# Side chain by side chain: a minibinder for a muconolactone isomerase domain

The target was a muconolactone isomerase domain-containing protein: MRTLLKFTSDITAGNTAIADGRLPAVIKDTMDRLKPEAAYFFAENGNRTGLLVFDLKDVSDIPSIAEPLFITLKAKVEFIPVMNADDLQKGLKTAVKTKYVTEQ

The starting design was a 90-residue minibinder: SLEEINEVIDQLQDFIDKGNVPDAIKKYFENTKEKEKKIGTPKQEADVAIKLFITFFRLLGAGDNPEPDKLFLELHRKKDGTYGIKLVPR

The target site combined a helical surface, including I18, P24, K28 and M31, with an exposed strand edge around Y40 and F41. The binder laid its third helix across the site and paired its first strand with that edge through backbone hydrogen bonds.

All structures and binding changes here were computed, not measured. Each mutant was made from, and compared with, the current lead: the best design up to that point.

## 1. E to D at position 74

Changing E to D at position 74 was predicted to impair binding. On the binder's first strand, E74 had rested against target Y40 and hydrogen-bonded to it. Aspartate keeps the charge but is a carbon shorter, so it may have lacked the reach, although the mutant could not be placed reliably enough to tell.

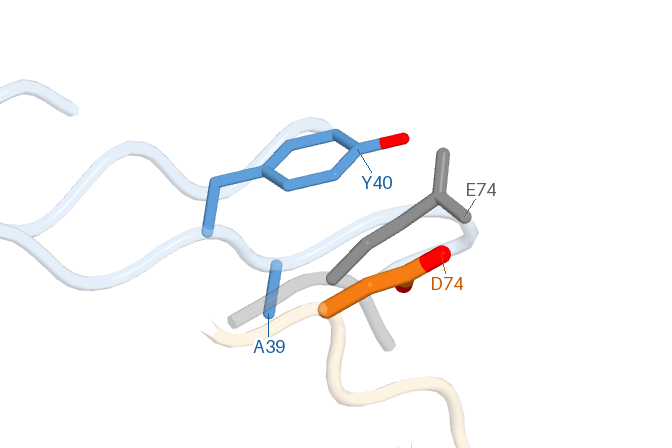
E to D at position 74 near target A39 and Y40, with the old side chain gray, the new one orange and target residues blue. These views use one predicted model apiece and draw its polar contacts as dashes; the text follows the consensus of the predictions, so the two can differ.

## 2. R to Y at position 77

Swapping R to Y at position 77 was expected to hurt. Farther along the same strand, R77 had touched target K35, P36 and E37 and paired with the E37 backbone. Tyrosine kept only the K35 contact. Gains elsewhere, including a hydrogen bond from binder Y83 to target D32, apparently did not make up for the lost pairing.

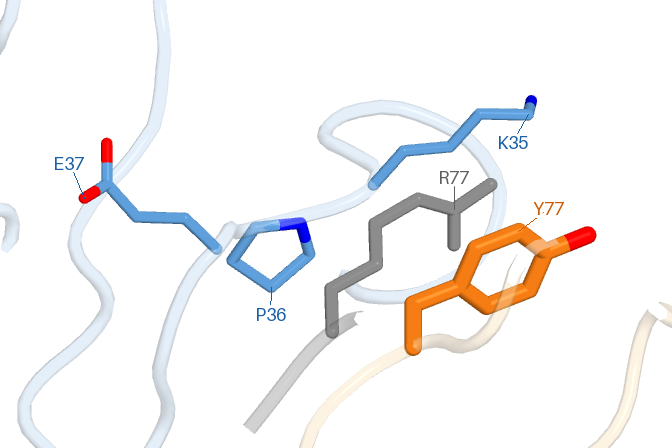
R to Y at position 77, with target K35, P36 and E37.

## 3. L to M at position 75

The mutation of L to M at position 75 left predicted binding about the same. Flexible methionine preserved the strand's backbone hydrogen bond with target A39 and reached target M31. The added contact brought no clear benefit, and leucine stayed.

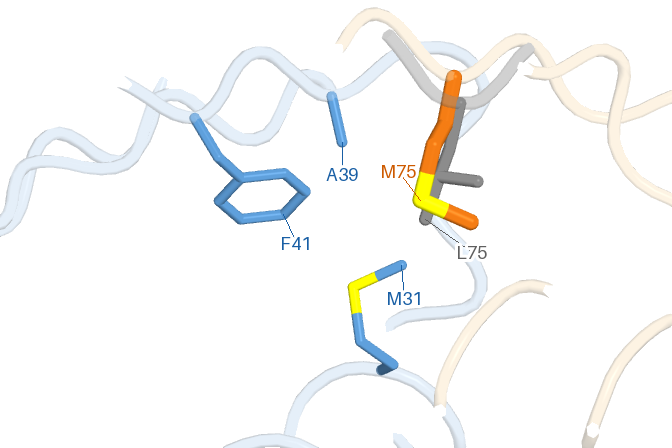
L to M at position 75, beside target M31, A39 and F41.

## 4. F to W at position 53

Going from F to W at position 53 was predicted to destabilize the complex severely. F53, on the binder's third helix, had leaned against target F41. No dependable bound structure emerged with tryptophan, whose larger double ring may have crowded the interface.

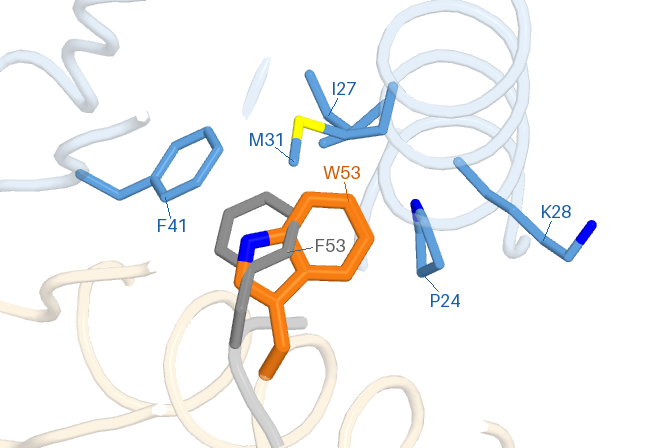
F to W at position 53, among target P24, I27, K28, M31 and F41.

## 5. I to F at position 54

The mutant with I to F at position 54 was predicted to bind more weakly. Isoleucine had met target P24 where binder and target helices faced each other. A rigid aromatic ring might fit that space poorly, but the mutant's placement was too uncertain to confirm this.

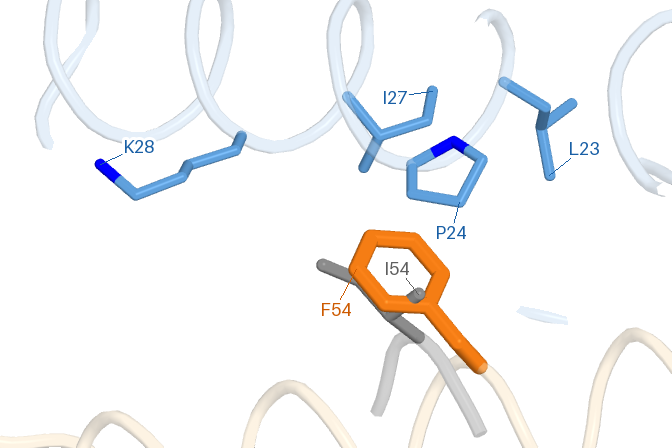
I to F at position 54, with target L23, P24, I27 and K28.

## 6. L to R at position 75

A change of L to R at position 75 was expected to hurt badly. L75 had paired with the backbone of target A39, whereas the mutant had no trustworthy bound arrangement. Since methionine was tolerated, the likely trouble was a bulky charged group in nonpolar surroundings near target M31.

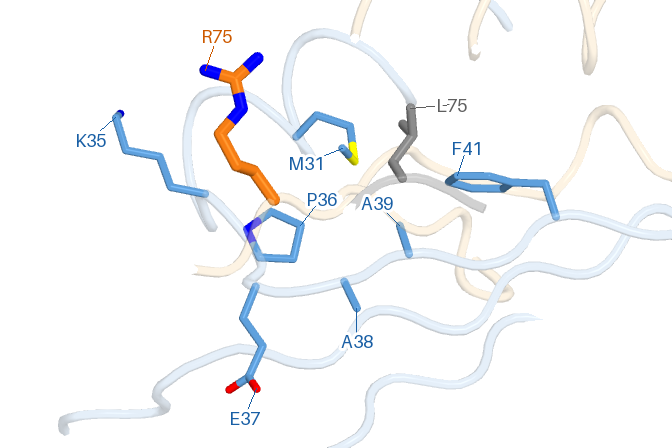
L to R at position 75, laid onto the earlier design's pose, with target residues including M31, A39 and F41.

## 7. F to Y at position 57

Predicted binding hardly moved with F to Y at position 57. From the third helix, F57 had nestled among target F7, L23, I27, F41, R48 and T49. Tyrosine lost the I27 contact but added a hydrogen bond to the R48 backbone, perhaps an even trade. The current lead kept phenylalanine.

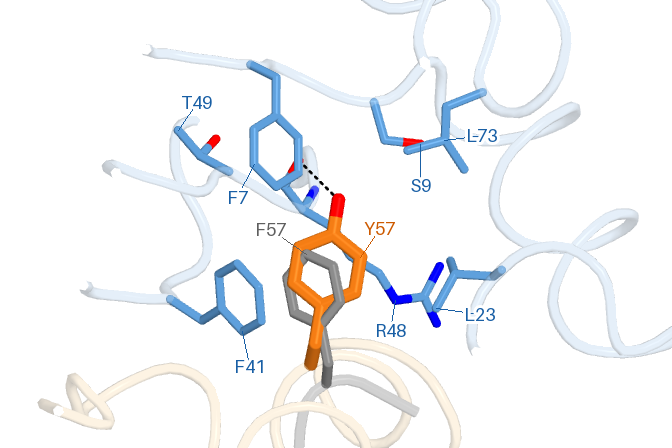
F to Y at position 57, with target residues including F7, L23, F41, R48 and T49.

## 8. L to Y at position 73

Mutating L to Y at position 73 was predicted to destabilize the complex. Binder L73 had shared a backbone hydrogen bond with target F41. A bulkier side chain could have disturbed that strand pairing, though the modelled complex was too uncertain to show a cause.

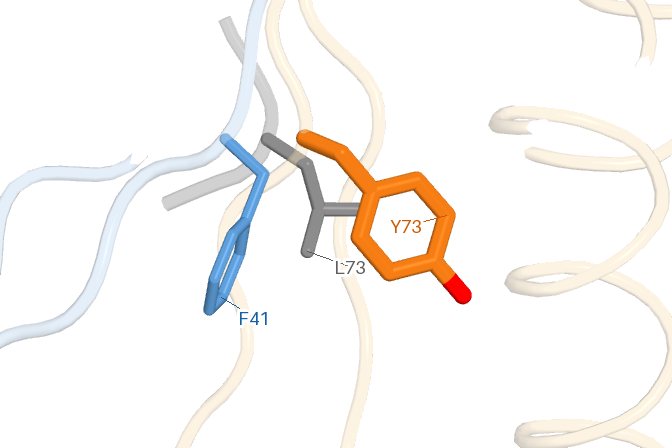
L to Y at position 73, next to target F41.

## 9. F to M at position 72

With F to M at position 72, the binder was predicted to bind much more tightly, and this mutant became the current lead. Both side chains lay against Y40 and F42 on the target strand. Elsewhere, binder L60 gained contact with target R48 and binder R90 with target F42, while binder E74 lost its hydrogen bond to target Y40. Methionine may have settled against the aromatic rings more easily, but the contacts alone did not explain so large a gain.

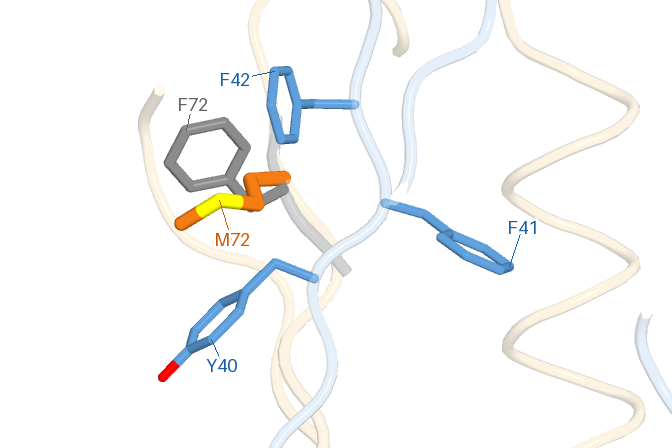
F to M at position 72, alongside target Y40, F41 and F42.

## 10. R to M at position 58

Switching R to M at position 58 was predicted to improve binding greatly, and the mutation joined M72 in the current lead. On the third helix, arginine had touched target I18 and P24 and hydrogen-bonded to the I18 backbone. Methionine gave up that bond, stayed against both residues and also reached target L23. Binder A24 and I25 now met target I18 too. An uncharged chain probably suited this hydrophobic patch better.

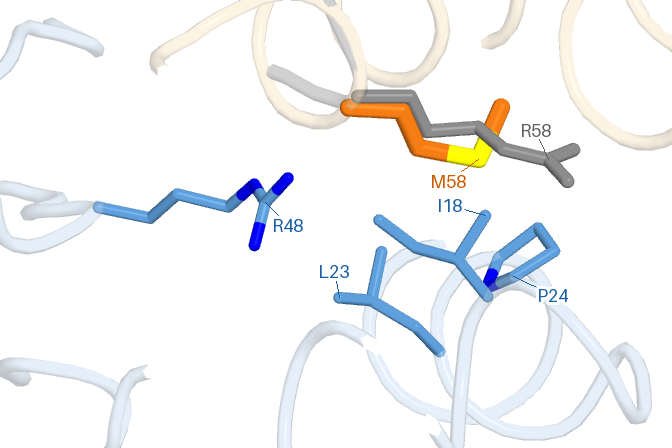
R to M at position 58, with target I18, L23, P24 and R48.

## 11. M to V at position 58

Shortening M to V at position 58 was expected to hurt, so methionine stayed. Valine still touched target I18 but lost L23 and P24, and binder A24 parted from target I18. Being hydrophobic was apparently not enough without the length to span the patch.

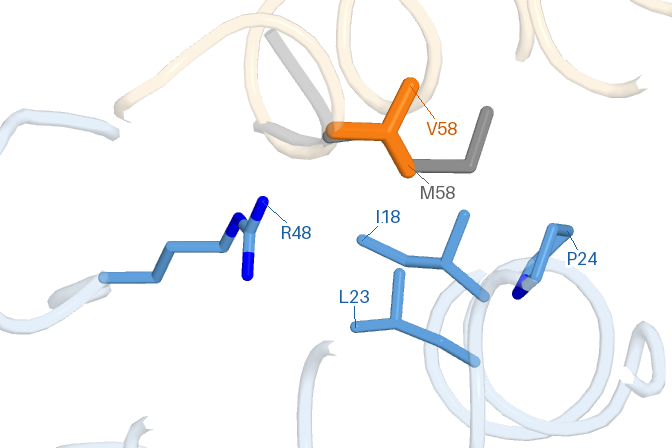
M to V at position 58, near target I18, L23, P24 and R48.

## 12. R to Q at position 90

The change of R to Q at position 90 was expected neither to help nor to hurt, and was not kept. At the binder's tail, either residue touched target F42 and hydrogen-bonded to the backbone of target A43, suggesting that the positive charge was dispensable.

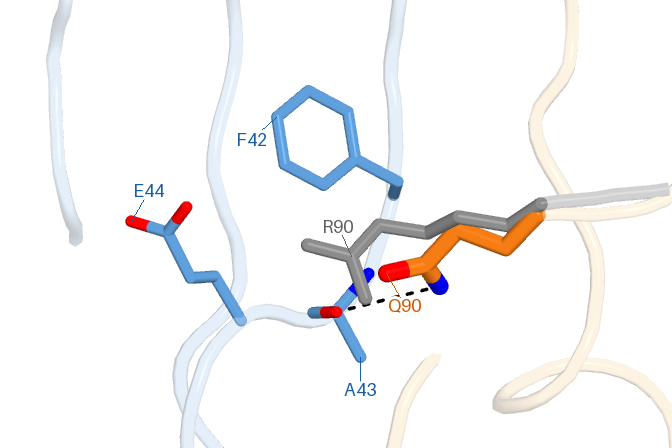
R to Q at position 90, beside target F42, A43 and E44.

## 13. L to V at position 75

Trimming L to V at position 75 made little difference to predicted stability. In the current lead, leucine touched target M31. Valine touched target A39 instead and preserved the backbone pairing, which seemed to matter more than the exact nonpolar side chain. Leucine was retained.

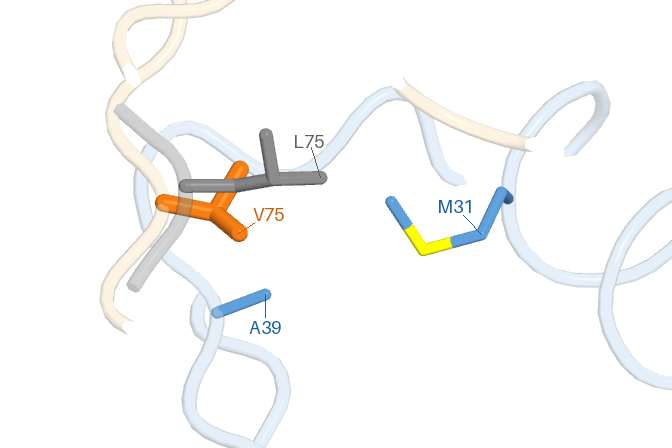
L to V at position 75, with target M31 and A39.

## 14. F to L at position 57

The mutant carrying F to L at position 57 was predicted to bind about as well as the current lead, which it did not replace. Leucine lost target L23 and T49 but still met F7, I27, F41 and R48, with its backbone hydrogen bond to R48 intact. This pocket did not appear to require an aromatic ring.

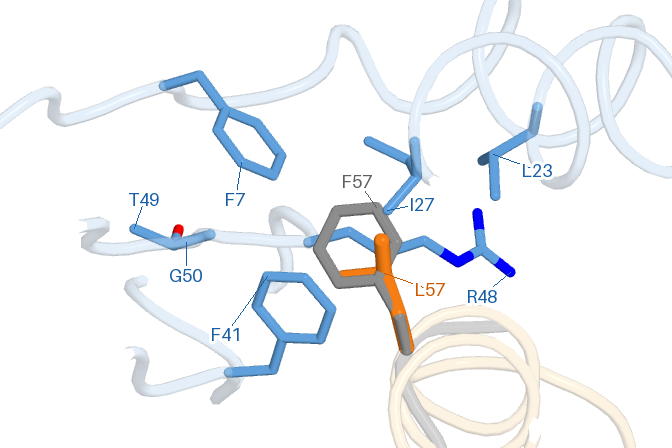
F to L at position 57, among target F7, L23, I27, F41, R48, T49 and G50.

## 15. F to A at position 53

Changing F to A at position 53 was predicted to stabilize the complex, and the mutation was carried forward. By this stage, phenylalanine contacted target M31, A39, Y40 and F41. Alanine kept only F41, while binder D47, L60 and L75 gained contacts with target K28, A43 and A39, respectively. Together with the tryptophan result, this suggested that less bulk here let the surrounding interface settle better.

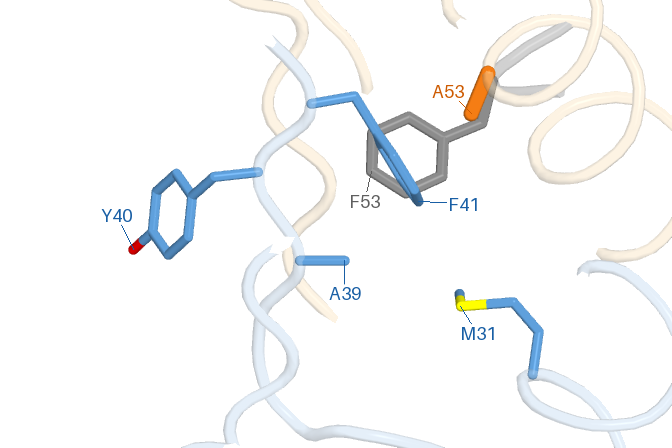
F to A at position 53, with target M31, A39, Y40 and F41.

## 16. L to I at position 60

Exchanging L to I at position 60 left predicted binding essentially unchanged, and leucine remained. In this binder loop, both residues touched target F42 and A43 and made a backbone hydrogen bond to target R48. Isoleucine also pressed against R48, while binder D47 lost contact with target K28, possibly offsetting that gain.

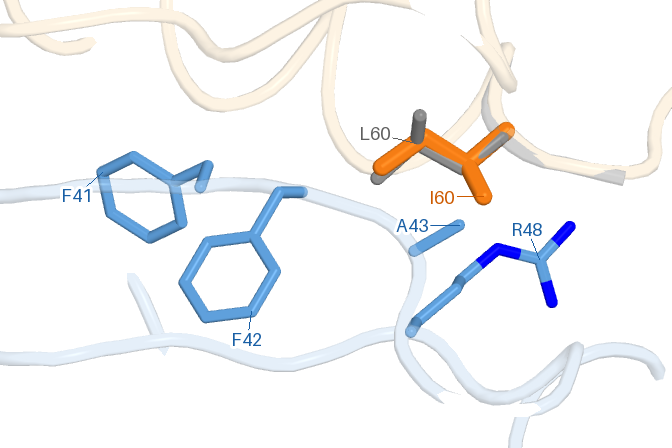
L to I at position 60, near target F41, F42, A43 and R48.

## The final design and what the target wants

The best design combined F to M at position 72, R to M at position 58 and F to A at position 53. Its interface was modelled with confidence, and it was predicted to bind far more tightly than the start.

Its sequence was: SLEEINEVIDQLQDFIDKGNVPDAIKKYFENTKEKEKKIGTPKQEADVAIKLAITFFMLLGAGDNPEPDKLMLELHRKKDGTYGIKLVPR

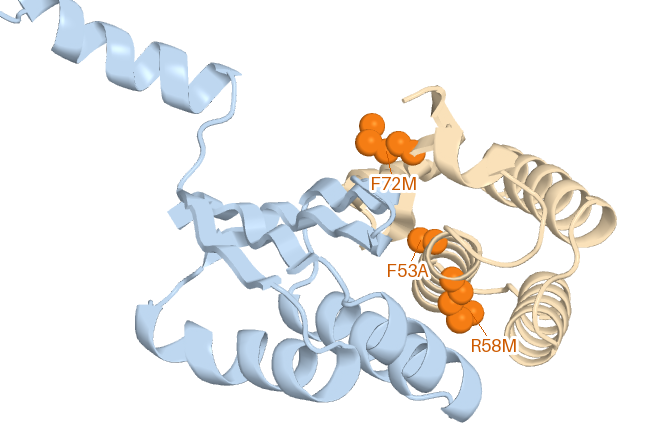
The final complex, with the target pale blue, the binder pale orange and side chains that differ from the start as orange spheres.

The predictions favored a binder strand whose positions 73, 75 and 77 paired with the backbones of target F41, A39 and E37. Along it, they preferred flexible methionine at 72 against target Y40 and F42, glutamate over aspartate at 74, and a nonpolar residue at 75. On the binder helix, they favored small alanine at 53, a sizeable hydrophobic or aromatic residue at 57, and a long nonpolar chain at 58 to span target I18, L23 and P24. Leucine or isoleucine served at 60, and arginine or glutamine at 90.

The predictions argued most strongly against tryptophan at 53 and arginine at 75. They also disfavored the aromatic replacements tried at 54, 73 and 77, and shortening methionine to valine at 58. Overall, they rewarded side chains that fitted their surroundings, even when a smaller one touched less of the target.